User: The target is a DUF4426 domain-containing protein from Aliikangiella, possibly just one domain of it: MIGFNSKLFHLSQYSRRFLLIITSIIAAFSFTTSANEHTVGDVTVNYNALSAAMIPAEVASQYGITRSGRTGIVNIAVSKSGEPVIANIFGHGKNLAGQLKELAFKEIKEEKAIYYIATFTFRDGEKLIFDLQVQAEKKGILIPVKFKQQLYTQ

The starting design is a 90-residue minibinder: SEEEVMEFGKKIFDKKQLKDLKKAMKNPQYAKVFIALYKAAKKGLGPFKVGMMIAQLLQKAYEEYQAGNPLADVKDLQPIVDKELKALSQ

This is the structural model for those sequences.
């Protein structure tokens, strides 16, 4: 049994409907341990793409992210030997029709974390393909990171 | 605790979002989930990381709903999860 703090939920009393919700949440957190993570050597790249409308309003405001229902965001974090590092991130997104989504990554530093975000516009239900290259510490090898994400408007 | 979650919610949510959080916290099962997320997110996490964890959860829940998987109505769940997870970002 793998997942987000499953020991914190005493599941013996939950309805079938709630158990299905819990399962979905646990599955989402399970990918944070391996599914949305790519490791080459001692470098790990955590990646995700999501609707900016899902971002809490205060967080979006604090970091200048537009919470439009048509705005998507790519979020990347790079670590080396378990420690956050700066990086170069190159690449783009596209939809199934080949329409390009330009990505200009912005660095966000927190006390013990470094993130990179880029925004793009999308249409409801659009399936997106991201083809990125990540260079830890802005030198050395380029690590390819490719993933798909379907996004929905609010 | 529920009160701690609501206190943080007041700092980051607009009025509509906060109303949805109050409704969500009345369900004991959702309350347990949100309290656990709140506690986990407070361990050494900055507001951006907590916010992204919250957004990822909402995104995944919506994907499961669109795929026809969970029993929960994502439209009813989305505001609840979104607001609780936003509260955890503080």
């Amino acid at each position: 049994m793998i997942g987000f703090n499953s020991k914190l939920f005493h599941l013996s009393q939950y309805s079938r409907r709630f158990l299905l919700i819990i399962t979905s949440i646990i599955a989402a957190f399970s990918f944070t341990t391996s599914a949305n993570e790519h490791t080459v050597g001692d470098v790990t790249v955590n990646y995700n793409a999501l609707s900016a409308a899902m971002i809490p309003a205060e967080v979006a405001s604090q970091y200048g992210i537009t919470r439009s229902g048509r705005t998507g965001i790519v979020n990347i974090a790079v670590s080396k030997s378990g420690e956050p590092v700066i990086a170069n991130i190159f690449g783009h997104g596209k939809n199934l029709a080949g329409q390009l989504k330009e990505l200009a990554f912005k660095e966000i530093k927190e006390e013990k974390a470094i993130y990179y975000i880029a925004t793009f516009t999308f249409r409801d239900g659009e399936k997106l393909i991201f083809d990125l290259q990540v260079q830890a510490e802005k030198k050395g090898i380029l690590i390819p990171v490719k993933f798909k994400q379907q996004l929905y408007t609010q | 605790s529920e009160e701690e979650v609501m206190e943080f919610g007041k700092k980051i949510f607009d009025k509509k979002q906060l109303k949805d959080l109050k409704k969500a916290m009345k369900n004991p099962q959702y309350a347990k989930v949100f309290i656990a997320l709140y506690k986990a997110a407070k361990k050494g996490l900055g507001p951006f990381k907590v916010g992204m964890m919250i957004a990822q959860l909402l995104q995944k829940a919506y994907e499961e709903y669109q795929a026809g998987n969970p029993l929960a109505d994502v439209k009813d769940l989305q505001p609840i999860v979104d607001k609780e997870l936003k509260a955890l970002s503080q």

Where do they meet?

Model: Mainly along the binder's fourth helix, which lies against the target's M54, I55 and P56 and nearby strand residues such as L50, N75, E110 and Y115. The binder also touches a hydrophobic stretch near the target's N-terminus. All structures and binding outcomes here are computed, and none is measured.

User: The first round changes the binder's F to S at position 48 and S to F at position 89. What happens?

Model: F48, in helix 4, nestles among the target's Y63, I108, E110, Y115 and I117, while S89, near the C-terminus, has no lasting contact. Predicted affinity falls, and no reliable pose emerges. Serine probably cannot fill the ring's space, though the two changes are not separated.

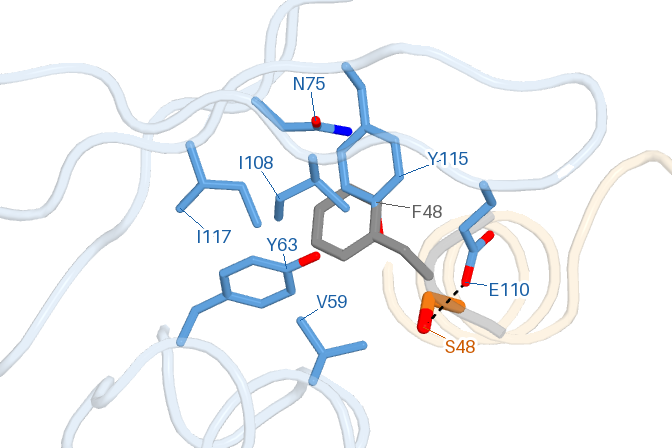
F to S at position 48 near the target's Y63, E110 and Y115, with the old side chain gray, the new one orange and target residues blue. Each close-up shows one of several predicted models, with close polar atoms joined by dashes; the description keeps to bonds found in a majority of the models.

User: What about A to V at position 72 with L to I at position 77?

Model: A72 is a loop residue without a regular partner, and L77, in helix 5, rests on the target's I21. Predicted affinity is about the same, so the reference stays. The pose shifts, with the binder's I77 grazing the target's I25 and F48 reaching the target's N75. Both changes keep aliphatic side chains, which may explain the tolerance.

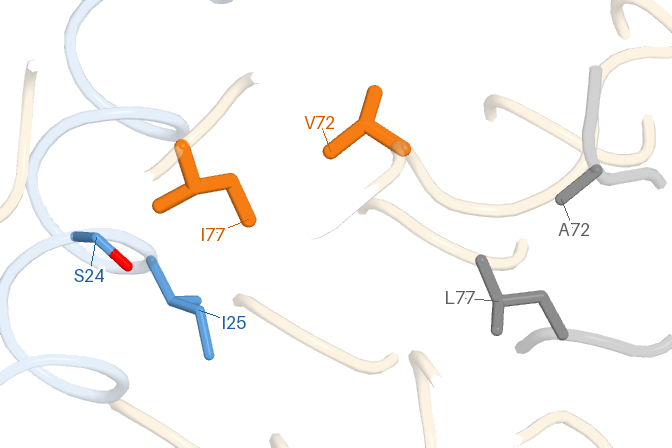
L to I at position 77 and A to V at position 72, with the old binder laid onto the new pose and the target's S24 and I25 drawn.

User: And M to S at position 52 with K to M at position 60?

Model: Both are in helix 4, where M52 lies against the target's I55 and N75, and K60 against its A28. This variant is less likely to bind, by the model, and has no dependable pose. Losing methionine's nonpolar bulk is a plausible cause, but position 60 could also contribute.

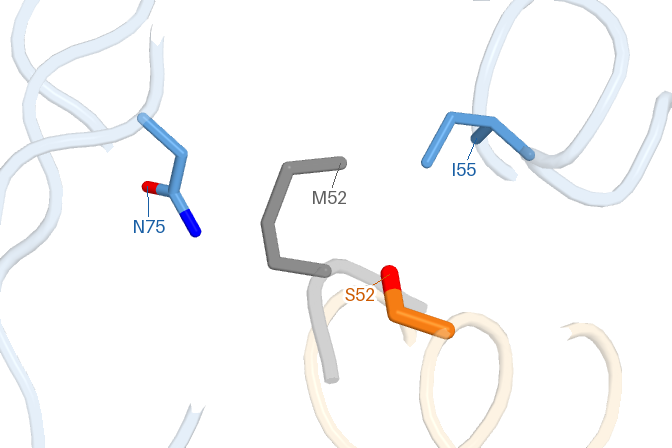
M to S at position 52 beside the target's I55 and N75.

User: How do V to L at position 33 and Q to R at position 66 fare?

Model: V33, in helix 3, touches the target's F18 and I22, and Q66, in helix 4, touches its Y152. The design is predicted to bind more tightly and becomes the reference. In a shifted pose, L33 has no regular partner, while R66 keeps the target's Y152 and forms a salt bridge with its D124. The binder's Q17 also reaches the target's P56. Arginine's reach and charge may help, but neither change can be credited alone.

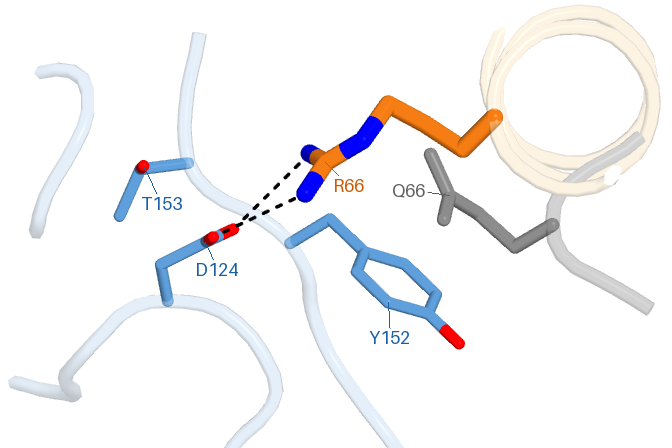
Q to R at position 66 with the target's D124, Y152 and T153.

User: What follows from F to M at position 48 and A to G at position 55?

Model: The binder's F48 occupies its pocket by the target's Y63 and Y115, and A55, also in helix 4, fits against the target's L50, M54 and I55. Predicted affinity falls sharply, leaving no trustworthy pose. Methionine, like serine, lacks a flat ring, while glycine removes a methyl group and tends to loosen helices. Either could be responsible.

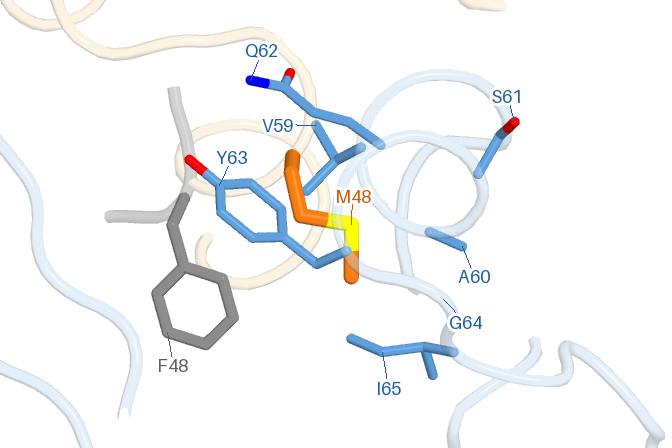
F to M at position 48, with the variant laid onto the earlier pose near the target's V59, Q62 and Y63.

User: What does K to Y at position 60 do alone?

Model: In this reference, K60 has no persistent target contact. Predicted affinity is lower, so the lysine stays. Tyrosine finds no partner either, and the pose shifts, separating the binder's Q17 from the target's P56 and A57, and the binder's A55 from the target's L50. The effect seems indirect.

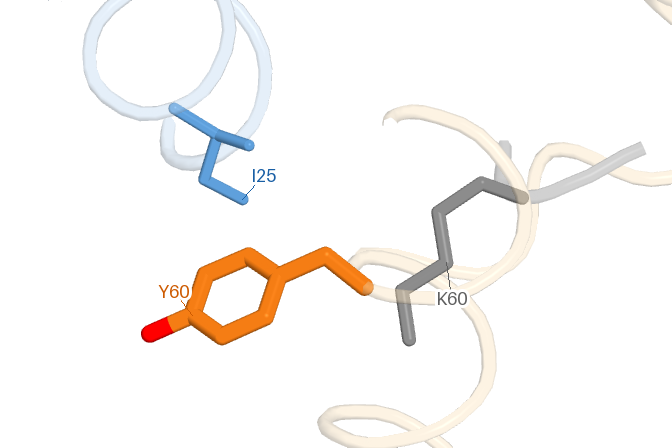
K to Y at position 60, with the old binder laid onto the new pose near the target's I25.

User: How about F to Y at position 8 with Y to H at position 62?

Model: F8, in helix 1, has no regular partner. Y62, in helix 4, touches the target's M54, Y152 and Q154 and hydrogen-bonds to its T153 backbone. Predicted affinity rises, and both changes carry forward. Y8 stays out of contact. As the pose shifts, H62 keeps the target's M54 and Q154, and both H62 and R66 hydrogen-bond to the Q154 backbone. A smaller ring may suit the target's tail, though position 8 could matter too.

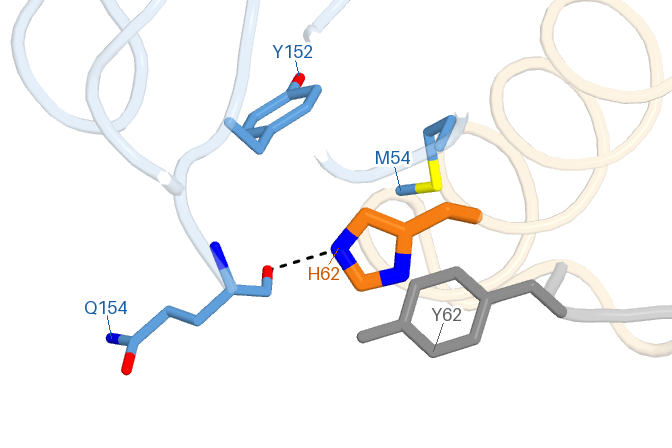
Y to H at position 62, with the old binder laid onto the new pose by the target's M54, Y152 and Q154.

User: And K to Y at position 60 on this reference?

Model: K60 still lacks a lasting partner. The variant is predicted to bind more weakly and is set aside. The pose moves and tyrosine gains no contact, so the contacts offer no explanation.

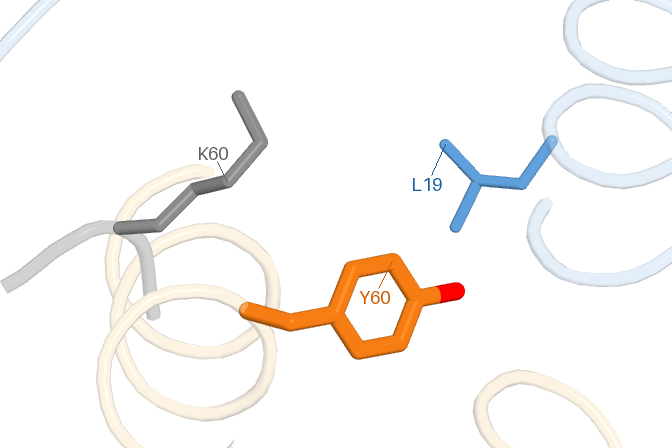
K to Y at position 60, with the old binder laid onto the new pose near the target's L19.

User: What comes of F to L at position 13?

Model: F13, in the loop after helix 1, now leans on the target's P56. The variant is more likely to bind, by the model, and takes over as the reference. Leucine keeps that contact, although the pose shifts and the binder's L58 leaves the target's M54. Perhaps a smaller nonpolar side chain fits the proline ring more comfortably.

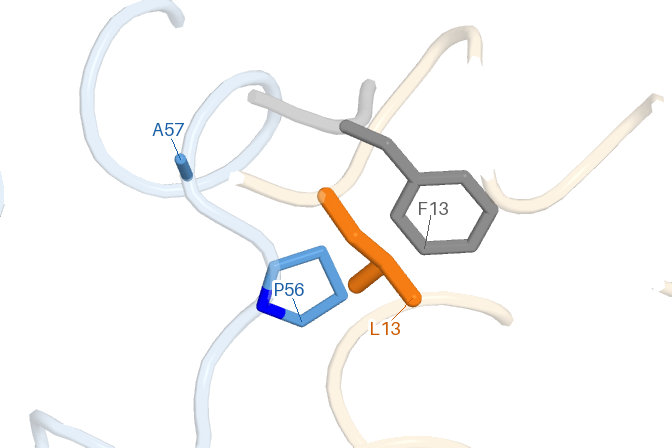
F to L at position 13 beside the target's P56 and A57.

User: With L13 in place, what does K to Y at position 60 do?

Model: The lysine again has no stable contact. Predicted affinity is much lower, with another shift in pose and still no partner for tyrosine. Since methionine here also accompanies a predicted loss, a charged side chain may suit this face of the helix, but that is an inference.

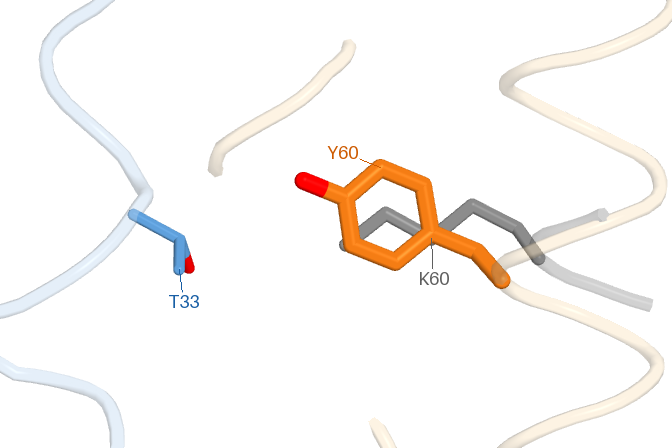
K to Y at position 60 near the target's T33.

User: What about G to K at position 46 and D to L at position 76?

Model: G46, in the loop before helix 4, brushes the target's E110, and D76, in helix 5, brushes its T33 and S34. Predicted affinity falls. L76 has no regular partner, while K46 lies against the target's E110 and E111. The binder's K49 gains a backbone hydrogen bond to E110, but F48 stops packing on E110, K49 leaves the target's Y115, and the binder's K83 loses its salt bridge to the target's E37. Crowding at 46 may contribute.

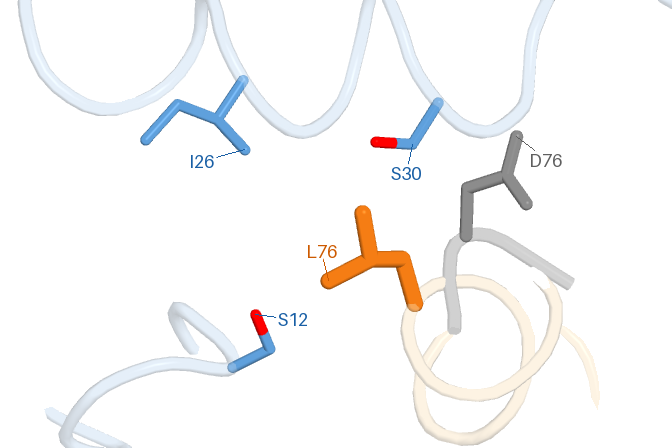
D to L at position 76, with the old binder laid onto the new pose and the target's S12, I26 and S30 drawn.

User: And Q to E at position 17 with P to R at position 47?

Model: Q17, in helix 2, touches the target's P56 and hydrogen-bonds to the backbone of its A53, I55 and A57. P47, early in helix 4, skims the target's V59, Q62, Y63 and E110. The design is predicted to bind far more weakly. In a different pose, R47 forms a salt bridge with the target's E58 and hydrogen bonds with its Q62 and E110, while E17 meets only its L20. Glutamate cannot donate hydrogen bonds as glutamine's amide does, a likely cost, though losing the rigid proline may also matter.

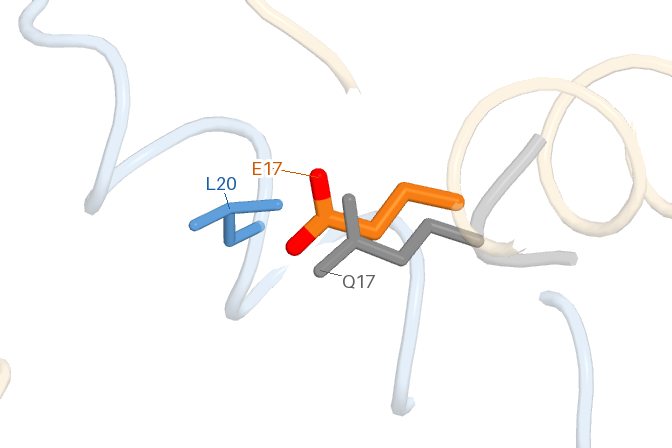
Q to E at position 17, with the old binder laid onto the new pose near the target's L20.

User: What happens with L to S at position 13?

Model: L13 rests on the target's P56. With serine, the design is less likely to bind, by the model. The contact disappears and the binder adopts another pose. Phenylalanine and leucine both reach the proline, so serine is probably too small and polar.

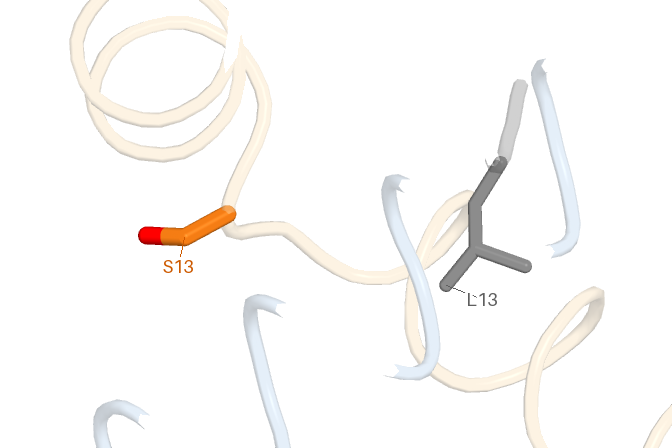
L to S at position 13, with the old binder laid onto the new pose and no target residue close enough to draw.

User: And G to T at position 46?

Model: The glycine only skims the target's E110. Predicted affinity is lower. Threonine touches and hydrogen-bonds to E110, but the binder's F48 loses its packing and backbone hydrogen bond there, along with its contact to the target's N75. Both lysine and threonine at 46 seem to compete with F48 for E110.

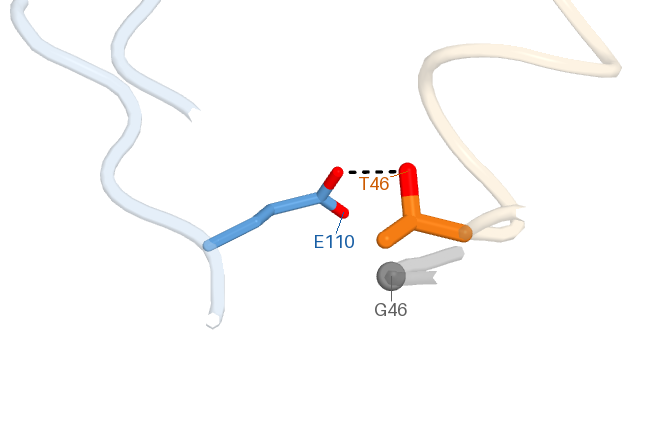
G to T at position 46 beside the target's E110.

User: How does Q to L at position 59 fare?

Model: Q59, midway along helix 4, touches the target's L50 and hydrogen-bonds to the backbone of its A49 and S51. Predicted affinity falls, so the reference is unchanged. Leucine meets the target's M54 instead, and the shifted pose costs the binder's A55 and H62 some packing. This strand's backbone probably needs a polar partner.

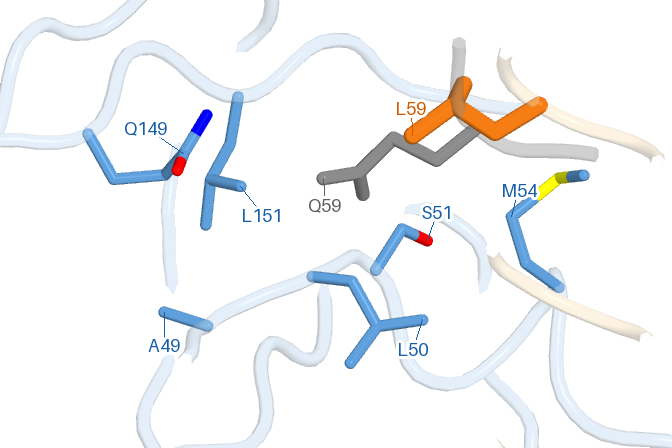
Q to L at position 59 near the target's A49, L50, S51 and M54.

User: What about M to E at position 6?

Model: M6, in helix 1, has no regular target contact. Predicted affinity rises, making this the reference. Glutamate has no partner either, so contacts do not explain the gain. It may simply suit the binder's own surface.

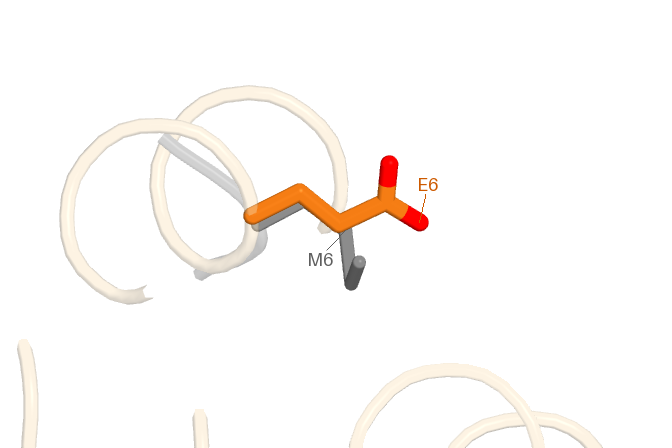
M to E at position 6, with no target residue close enough to draw.

User: And Y to F at position 30 with H to Q at position 62?

Model: Y30, in helix 3, now has no lasting partner. H62 touches the target's M54 and Q154 and, in this reference, hydrogen-bonds to its T153 backbone. The design is predicted to bind more tightly, and both changes are kept. F30 stays out of contact and Q62 retains only M54. The binder's D14 reaches the target's A57 and K49 gains a backbone hydrogen bond to the target's E110, while R66 loses its salt bridge. These mixed effects single out neither change.

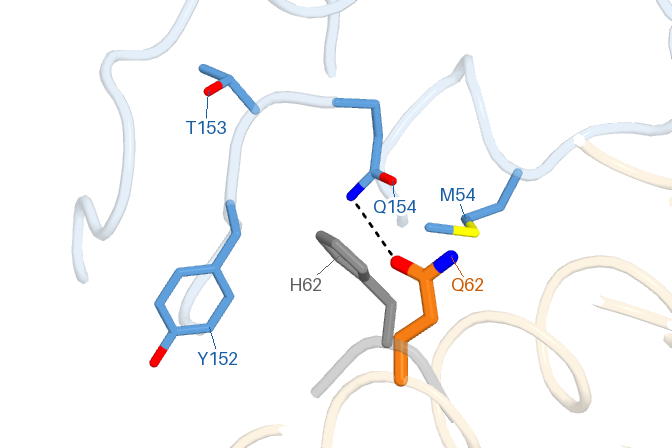
H to Q at position 62 with the target's M54, Y152, T153 and Q154.

User: Which design is best overall?

Model: That last reference, whose predicted affinity is far higher than the starting design's: SEEEVEEYGKKILDKKQLKDLKKAMKNPQFAKLFIALYKAAKKGLGPFKVGMMIAQLLQKAQEEYRAGNPLADVKDLQPIVDKELKALSQ

It carries E6, Y8, L13, F30, L33, Q62 and R66. Its interface is confidently predicted and no longer includes the target's N-terminal hydrophobic stretch.

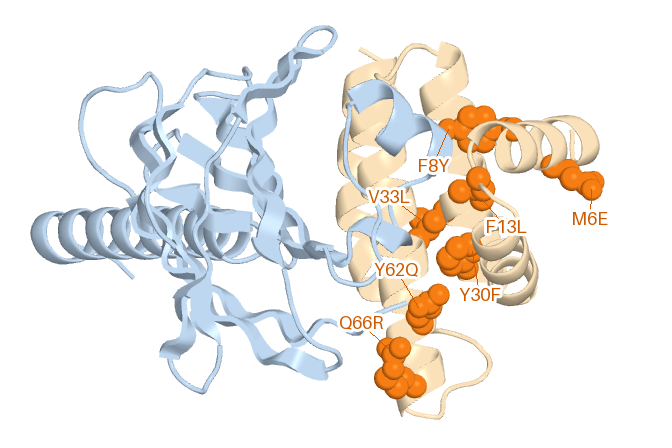
The whole final complex, with the target pale blue, the binder pale orange and side chains that differ from the start as orange spheres.

User: What does this target want from a binder?

Model: The predictions favor nonpolar packing flanked by amides that bond to the target's backbone. The clearest evidence, from single changes, supports leucine at binder position 13 against the target's P56, glutamine at 59 for the target's A49 and S51, and glycine at 46 to leave room by the target's E110. Lysine at 60 and glutamate at 6 are also favored, without direct contacts.

Paired changes suggest keeping the binder's aromatic F48 in the pocket by the target's Y63 and Y115, the binder's M52 and small A55 against the target's I55, and the binder's Q17 along the backbone around the target's P56. They are also consistent with glutamine at 62 by the target's M54 and arginine at 66 by its Y152.

The predictions disfavor serine at the nonpolar contacts, replacing the amides at 17 and 59, added bulk at 46 and tyrosine at 60. A new hydrogen bond or salt bridge appears not to pay when it displaces the contacts that hold the pose.